User: The target is a SMI1/KNR4 family (SUKH-1) protein from Hymenobacter, and the binder is a 65-residue minibinder.
Target sequence: MNISLLKAAWEKAHIRAAQPASRAEIRAFERKYSVQLPKDMFDYFEQVNGMLDGEADDDLFAFYSLDQLETVADKFKDWHGVPKYSDALTTLDKPETYFVFSDFFINLEAFAIRLDDSSIFNQHVYAICGGIHQVVATSFSAFIDLYLHDSDTLII
Starting binder: MYLLEELERVIETSKSYKEFLENAKKTLEDYRPYEDFDPEEYKSIKKIIRRGRKLGAELDEEERR

Structure prediction before any mutation:
Amino acid sequence: MNISLLKAAWEKAHIRAAQPASRAEIRAFERKYSVQLPKDMFDYFEQVNGMLDGEADDDLFAFYSLDQLETVADKFKDWHGVPKYSDALTTLDKPETYFVFSDFFINLEAFAIRLDDSSIFNQHVYAICGGIHQVVATSFSAFIDLYLHDSDTLII
Amino acid sequence: MYLLEELERVIETSKSYKEFLENAKKTLEDYRPYEDFDPEEYKSIKKIIRRGRKLGAELDEEERR
Repeated sequence: MNISLLKAAWEKAHIRAAQPASRAEIRAFERKYSVQLPKDMFDYFEQVNGMLDGEADDDLFAFYSLDQLETVADKFKDWHGVPKYSDALTTLDKPETYFVFSDFFINLEAFAIRLDDSSIFNQHVYAICGGIHQVVATSFSAFIDLYLHDSDTLII
Repeated sequence: MYLLEELERVIETSKSYKEFLENAKKTLEDYRPYEDFDPEEYKSIKKIIRRGRKLGAELDEEERR
């Protein structure tokens, strides 16, 4: 993962980044959810921390700041309409272990990292569209590299 | 299917990249509660959005000349 390239791409596109998260804020998030963020994702929040709320890039990708991260279970529990994300609550194994950090086109697709030490898919990134899901990257870094160089592969 | 038809109209009537994005977002929000799609319909929506972004960017580039 190249955070410098990510920051340069957003600066060139006039996308406003959120204020970087402090280490204390990131540790508090980890305690709240009883998870350990992978190093690359920890560094991402500490250096960039997503976009300002309401921002999206020219390809309609939005990236959330740390304080806007929610689990699939929490984010979609009261969801109504298209795509039917209430179905994700039954098609994903343990939806409380998937953390939504990005979306395409106002949640036409959601992107979530699985943080579940009991799973062989721990730290894998899923694209989710209603009740349909697919692993699109095996790490947060791999997801960011695809976003920067071949974002079409992330749209399922 | 009303969302697909409206997104096509948004592509045809938008005069800039920003106008396309604003109209497409509003269209999705207006239709989101009333639509129910199968996977092929979602693919069609995504394809329309990609096409609209590309055309809007071309319009902006022409305007900058």
No affinity has been measured for any of these designs; the structures and the binding verdicts alike are computed. The first variant makes two swaps: leucine 21 to isoleucine on helix 2 and arginine 53 to tryptophan on helix 3. How does it compare with the start?

Advisor: It is expected to bind about as well as the start, so neither swap is kept. Neither design is predicted to settle into a dependable position on the target, so there are no contacts to explain the result.

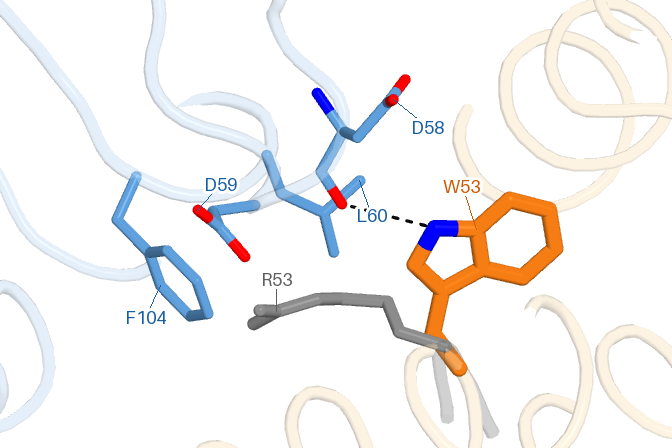
Arginine 53 to tryptophan, old side chain in gray and new one in orange, near the target's Asp58, Asp59, Leu60 and Phe104 in blue. The close-ups each come from a single predicted structure, whose polar contacts are dashed; the text goes by what most predictions agree on, which may be fewer bonds.

User: What about a single swap on helix 2, leucine 28 to glutamate?

Advisor: This variant is expected to be a weaker binder than the start, and leucine 28 stays. The swap trades an oily side chain for a negatively charged one, but with no reliable placement before or after, the contacts can't say why that hurts.

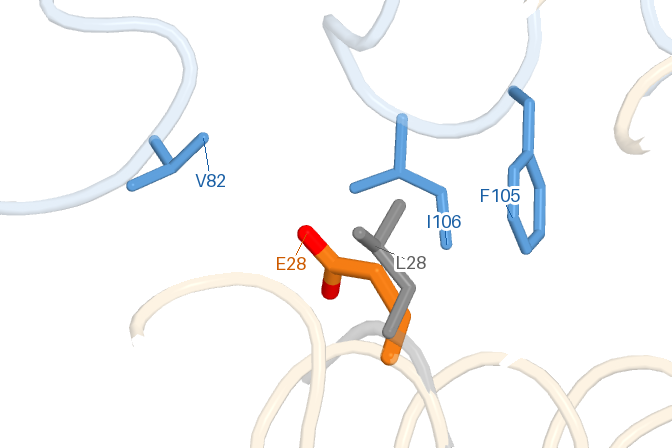
Leucine 28 to glutamate, with the target's Val82, Phe105 and Ile106.

User: And leucine 28 to lysine, together with its neighbor, glutamate 29 to lysine?

Advisor: No real change is expected in binding, and the start remains the current lead. Two positive charges arrive on helix 2, yet the model still finds no trustworthy placement, so the contacts offer no lesson.

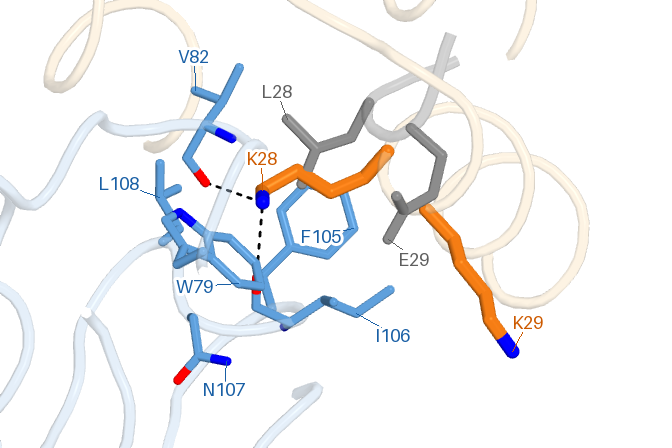
Leucine 28 to lysine and glutamate 29 to lysine, with the target's Trp79, Val82, Phe105, Ile106, Asn107 and Leu108.

User: Next come two swaps on helix 3 that exchange one basic residue for another: lysine 46 to arginine and arginine 50 to lysine.

Advisor: The pair is expected to be a stronger binder, and both swaps carry forward. Now a defined interface appears. Arg46 forms a salt bridge with the target's Glu109 and rests on Leu108, Cys129, Ile155 and Ile156. Lys50 hydrogen-bonds to the backbone of Asp152 and Ile155. Positive side chains probably suit this stretch because Glu109 and Asp152 are acidic, though the two swaps can't be credited separately.

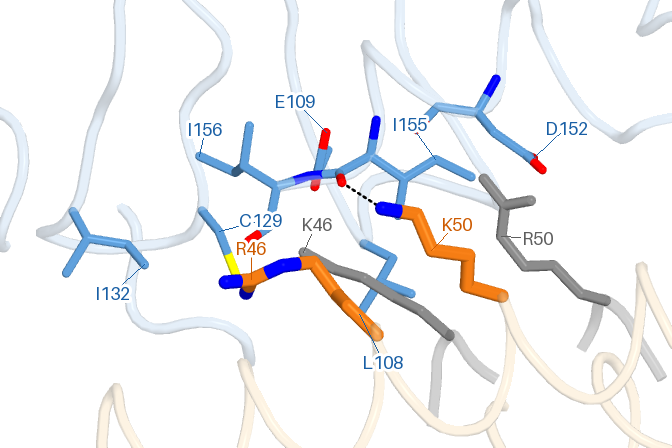
Lysine 46 to arginine and arginine 50 to lysine, with the target's Leu108, Glu109, Cys129, Ile132, Asp152, Ile155 and Ile156.

User: What happens with arginine 32 to tryptophan at helix 2 and glutamate 35 to alanine in the loop after it?

Advisor: A weaker binder is expected, so both original residues stay. In the current lead, Arg32 lies against the target's Val82 and hydrogen-bonds to the backbone of Val82 and Ile106, while Glu35 makes only slight contact with Val82. The variant has no dependable placement. Losing arginine's several polar groups is a likely part of the cost, but the swaps were made together.

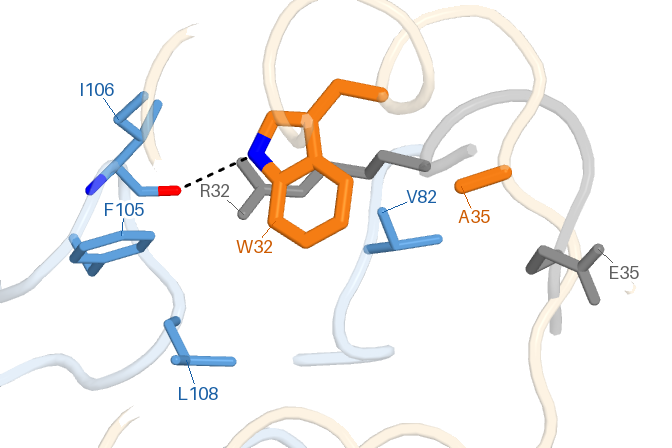
Arginine 32 to tryptophan and glutamate 35 to alanine, with the target's Val82, Phe105, Ile106 and Leu108.

User: Now lysine 25 to arginine on helix 2, with lysine 50 to arginine on helix 3. Charge is preserved at both.

Advisor: Even so, this variant is expected to be a weaker binder, and both lysines remain. Lys25 had been lying against the target's Leu60, Phe105 and Ile106, and Lys50 had been bonded to the backbone of Asp152 and Ile155. Neither set of contacts survives in a reliable model. Arginine is bulkier than lysine, which may matter at one site or both.

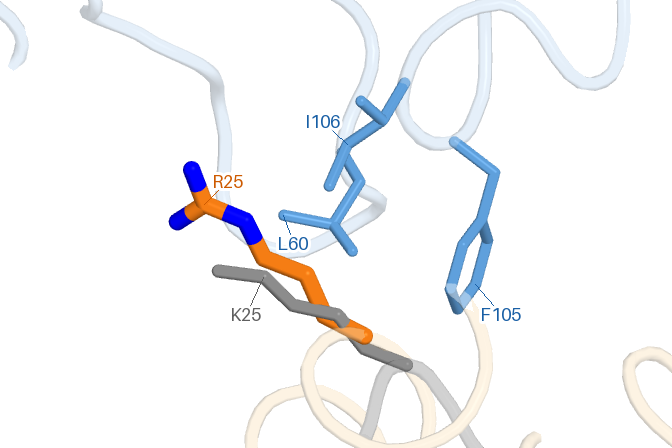
Lysine 25 to arginine, with the target's Leu60, Phe105 and Ile106.

User: Suppose lysine 25 becomes alanine, phenylalanine 37 in the loop becomes leucine, and isoleucine 49 on helix 3 becomes leucine?

Advisor: That trio is expected to be a weaker binder than the current lead, and none of it is kept. Lys25 touched Leu60, Phe105 and Ile106 of the target, Ile49 sat on Phe104 and Phe105, and Phe37 only grazed Val82. The confident placement is gone, and the data don't show which swap is responsible.

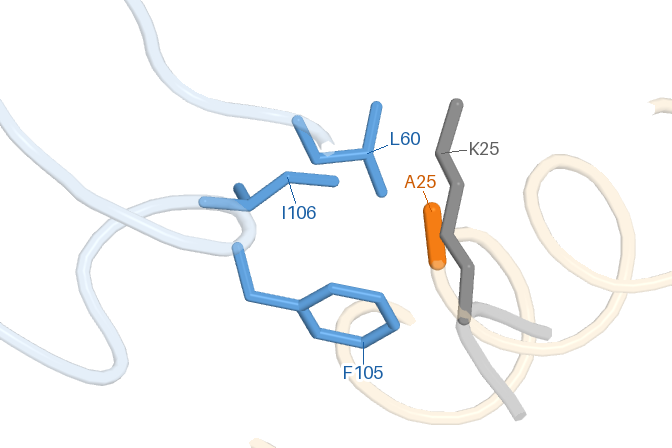
Lysine 25 to alanine, with the target's Leu60, Phe105 and Ile106.

User: Another triple: glutamate 29 to glycine, isoleucine 49 to leucine and arginine 53 to leucine.

Advisor: This one is expected to be a far weaker binder, and all three residues revert. Arg53 had a salt bridge with the target's Asp152, a hydrogen bond to Ser151 and contact with Ile155. Glu29 touched Ile106, and Ile49 touched the two phenylalanines, 104 and 105. Leucine cannot answer the charge of Asp152, a plausible share of the large loss.

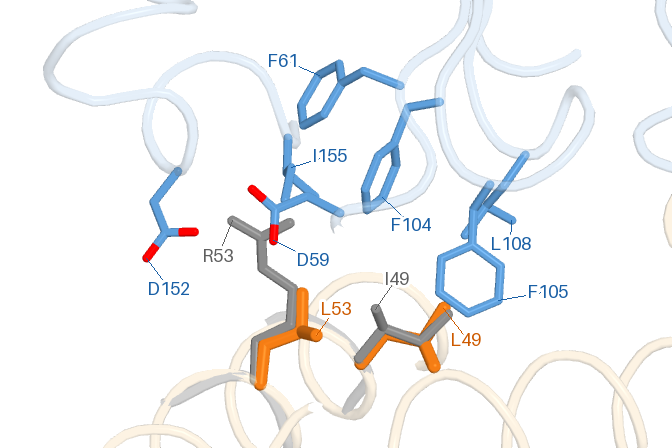
Arginine 53 to leucine and isoleucine 49 to leucine, laid onto the earlier design's pose, with the target's Asp59, Phe61, Phe104, Phe105, Leu108, Asp152 and Ile155.

User: Then two swaps on helix 2: tyrosine 17 to histidine and leucine 28 to tyrosine.

Advisor: The variant is expected to be a stronger binder and becomes the current lead with both swaps. His17 keeps the hydrogen bond to the target's Asp59, and Tyr28 still covers Phe105 and Leu108. Elsewhere, the unchanged Arg53 gains a salt bridge with Asp59 and contact with Phe104, while Lys25 lets go of Phe105. An aromatic ring at 28 fits an oily patch, but the gain belongs to the pair.

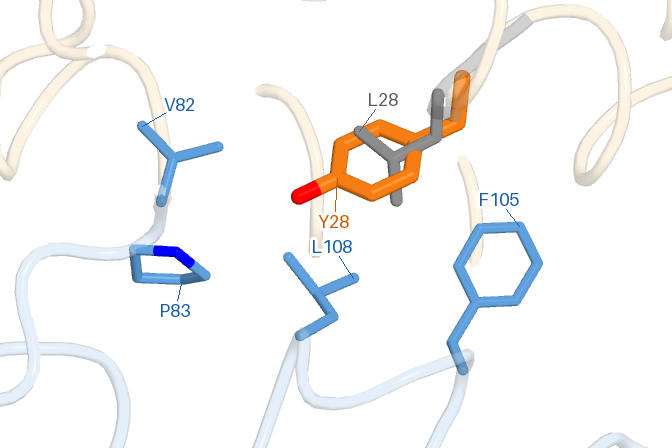
Leucine 28 to tyrosine, with the target's Val82, Pro83, Phe105 and Leu108.

User: How about tyrosine 28 to arginine, glutamate 29 to isoleucine and arginine 46 to glutamate?

Advisor: Binding is expected to be far weaker, so the current lead is unchanged. Tyr28's cover over Phe105 and Leu108 goes, as does Arg46's salt bridge with the target's Glu109. A glutamate at 46 would put like charges near each other, which probably contributes, although three swaps share the blame.

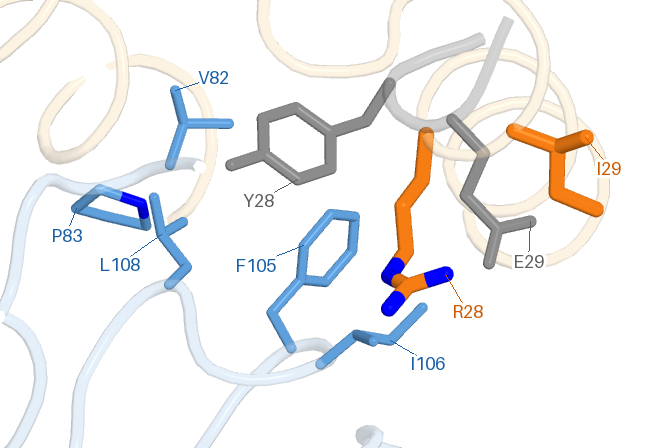
Tyrosine 28 to arginine and glutamate 29 to isoleucine, laid onto the earlier design's pose, with the target's Val82, Pro83, Phe105, Ile106 and Leu108.

User: Next, histidine 17 to lysine, lysine 50 to arginine and arginine 53 to methionine.

Advisor: It is expected to be a weaker binder, and nothing carries over. This time the model does hold a pose. Lys17 forms a salt bridge with the target's Asp58, and Arg50 takes up a salt bridge with Asp152 and a hydrogen bond to Ser151. Met53, however, touches only Leu60, where Arg53 had paired with both Asp59 and Asp152. The new charged contacts apparently don't make up for that uncharged side chain.

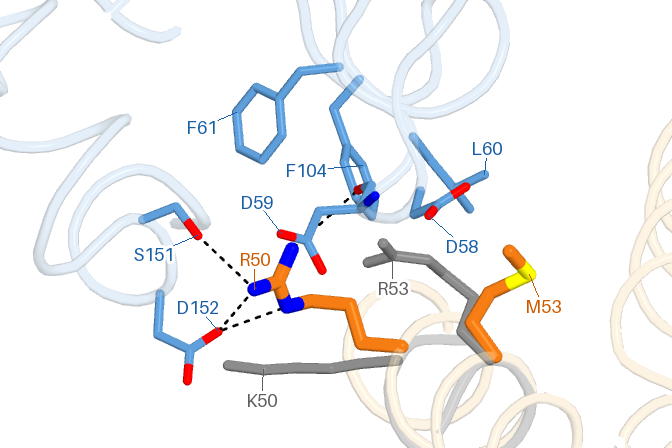
Lysine 50 to arginine and arginine 53 to methionine, with the old binder laid onto the new pose, near the target's Asp58, Asp59, Leu60, Phe61, Phe104, Ser151 and Asp152.

User: And histidine 17 to asparagine, alanine 24 to leucine, lysine 50 to aspartate?

Advisor: A far weaker binder is expected, and all three swaps are dropped. His17 had bonded to Asp59, Ala24 had rested on Phe105, and Lys50 had lain along Asp152 and Ile155. No reliable contacts remain. Aspartate at 50 would face the target's own Asp152, so repulsion is a reasonable suspect, but not an isolated one.

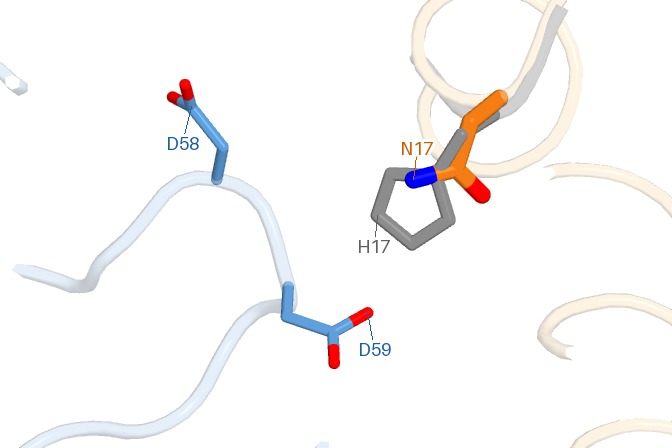
Histidine 17 to asparagine, laid onto the earlier design's pose, with the target's Asp58 and Asp59.

User: What if glutamate 29 becomes lysine, lysine 50 becomes aspartate and arginine 53 becomes glutamine?

Advisor: Again the variant is expected to be a far weaker binder, and the current lead stands. Both positive charges near Asp152 disappear, and one is replaced by a negative charge. That likely weighs heavily, though Glu29's contact with Ile106 is lost as well.

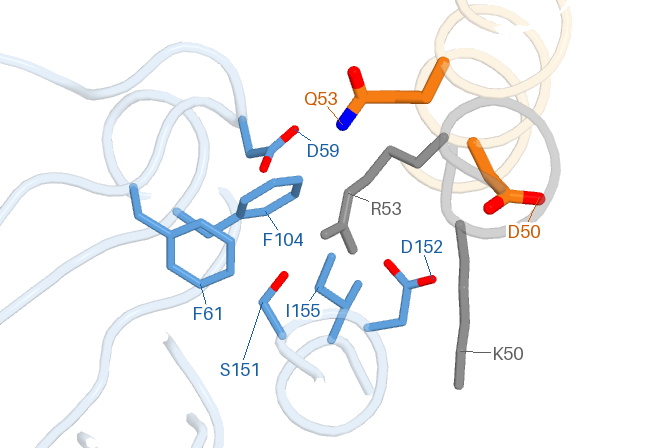
Arginine 53 to glutamine and lysine 50 to aspartate, with the target's Asp59, Phe61, Phe104, Ser151, Asp152 and Ile155.

User: Now leucine 21 to valine on helix 2, with arginine 46 to lysine and lysine 54 to alanine on helix 3.

Advisor: This is expected to be a far stronger binder, and all three swaps carry forward. Val21 now meets the target's Leu60 instead of Asp59, an oily partner for an oily side chain. Lys46 keeps the salt bridge with Glu109 and hydrogen-bonds to the backbone of Ile156. Position 54 has no steady contact either way. His17 shifts from Asp59 to Asp58, bonding to its backbone. Which swap matters most is unknown.

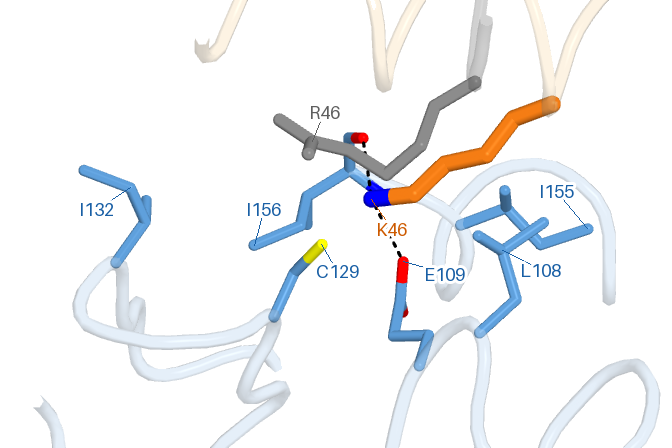
Arginine 46 to lysine, with the target's Leu108, Glu109, Cys129, Ile132, Ile155 and Ile156.

User: A single swap at helix 3: tyrosine 42 to isoleucine?

Advisor: It is expected to be a stronger binder, and isoleucine 42 is kept. The contacts don't explain why: Tyr42 touched the target's Pro83, Leu108 and Cys129, whereas Ile42 touches only Val82, and Tyr28 loses a hydrogen bond to Val82's backbone. Since this swap stands alone, the predicted gain does belong to it.

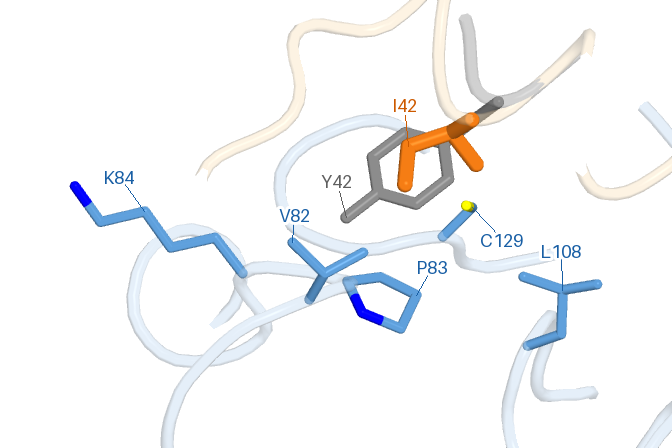
Tyrosine 42 to isoleucine, with the target's Val82, Pro83, Lys84, Leu108 and Cys129.

User: Would isoleucine 42 to leucine, paired with arginine 53 to methionine, change things?

Advisor: Yes, toward a weaker binder by prediction, so both residues stay as they were. Leu42 reaches Pro83 and Cys129, and Met53 still touches Asp59, Leu60 and Phe104. But Arg53's salt bridge with the target's Asp152 is lost. Lys50 picks up a salt bridge there, evidently without full compensation.

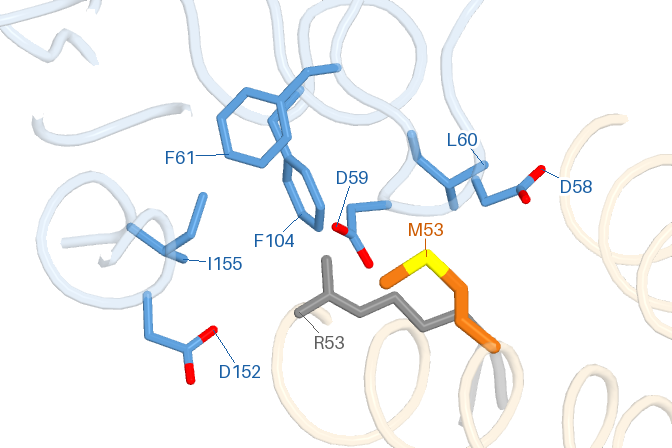
Arginine 53 to methionine, with the target's Asp58, Asp59, Leu60, Phe61, Phe104, Asp152 and Ile155.

User: In the loop, what does phenylalanine 37 to arginine do by itself?

Advisor: It is expected to leave binding about level, and phenylalanine 37 stays. Either side chain lies against the target's Val82, which may be why the change costs so little. Ile42 also gains contact with Pro83 and Cys129, with no clear benefit.

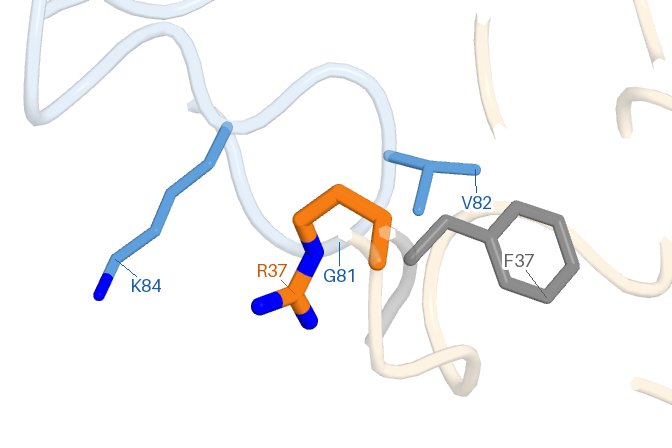
Phenylalanine 37 to arginine, with the target's Gly81, Val82 and Lys84.

User: Finally for this round of questions, isoleucine 11 to valine on helix 1, lysine 25 to alanine on helix 2 and isoleucine 45 to alanine on helix 3?

Advisor: The variant is expected to be a stronger binder, and all three swaps are adopted. Position 11 has no steady contact before or after. Ala25 only brushes Phe105 and Ile106, and Ala45 still rests on the target's Leu108. Meanwhile Tyr28 gains hydrogen bonds to the backbone of Ile106 and Leu108. The smaller side chains may let the helices sit more comfortably, but that is a guess about the trio.

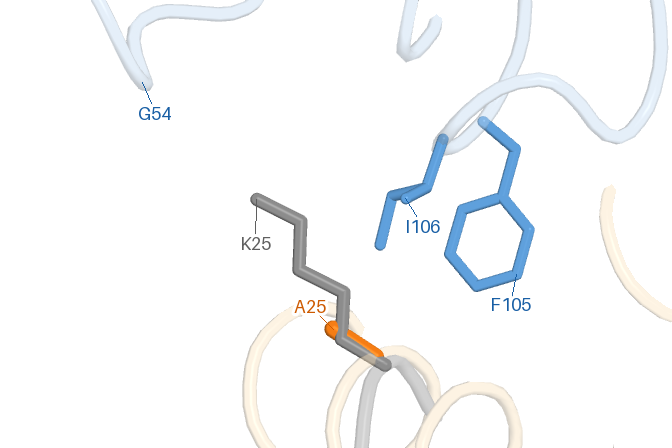
Lysine 25 to alanine, with the target's Gly54, Phe105 and Ile106.

User: Which design is best overall?

Advisor: That last variant, expected to be a far stronger binder than the start, with a confidently predicted interface.
Best design: MYLLEELERVVETSKSHKEFVENAAKTYEDYRPYEDFDPEEIKSAKKIIKRGRALGAELDEEERR

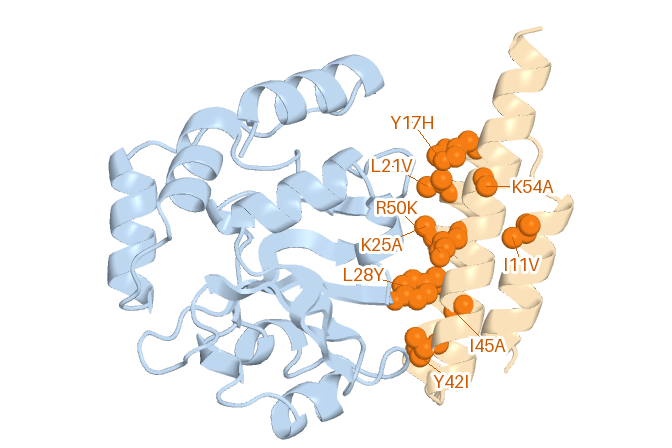
The whole complex, target in pale blue and binder in pale orange, with side chains that differ from the start shown as orange spheres.

User: So what does this target want from a binder?

Advisor: The predictions favor two helices that combine oily contacts with well-placed positive charge. On helix 3, keep arginine at 53, near the target's Asp59 and Asp152; every variant replacing it from a defined pose is predicted weaker, though always alongside other swaps. Keep a basic residue at 46 for Glu109, and lysine at 50, where arginine and aspartate appear only in weaker combinations. Avoid acids at both.

On helix 2, an aromatic tyrosine at 28 suits Phe105, Ile106 and Leu108, and arginine at 32 suits the backbone around His80 and Val82. Histidine at 17, valine at 21 and small alanine at 24 belong to the best design, but their separate effects are untested. Isoleucine at 42 has the clearest support, from a swap made alone. Isoleucine at 49 covers Phe104 and Phe105, and leucine there appears only in weaker combinations.

Some positions are forgiving. Phenylalanine or arginine serves at 37, and alanine at 25 appears in both a weaker and a stronger variant, so its effect depends on its company or is small. The broad caution is to avoid removing positive charge near the target's acids, or putting negative charge there.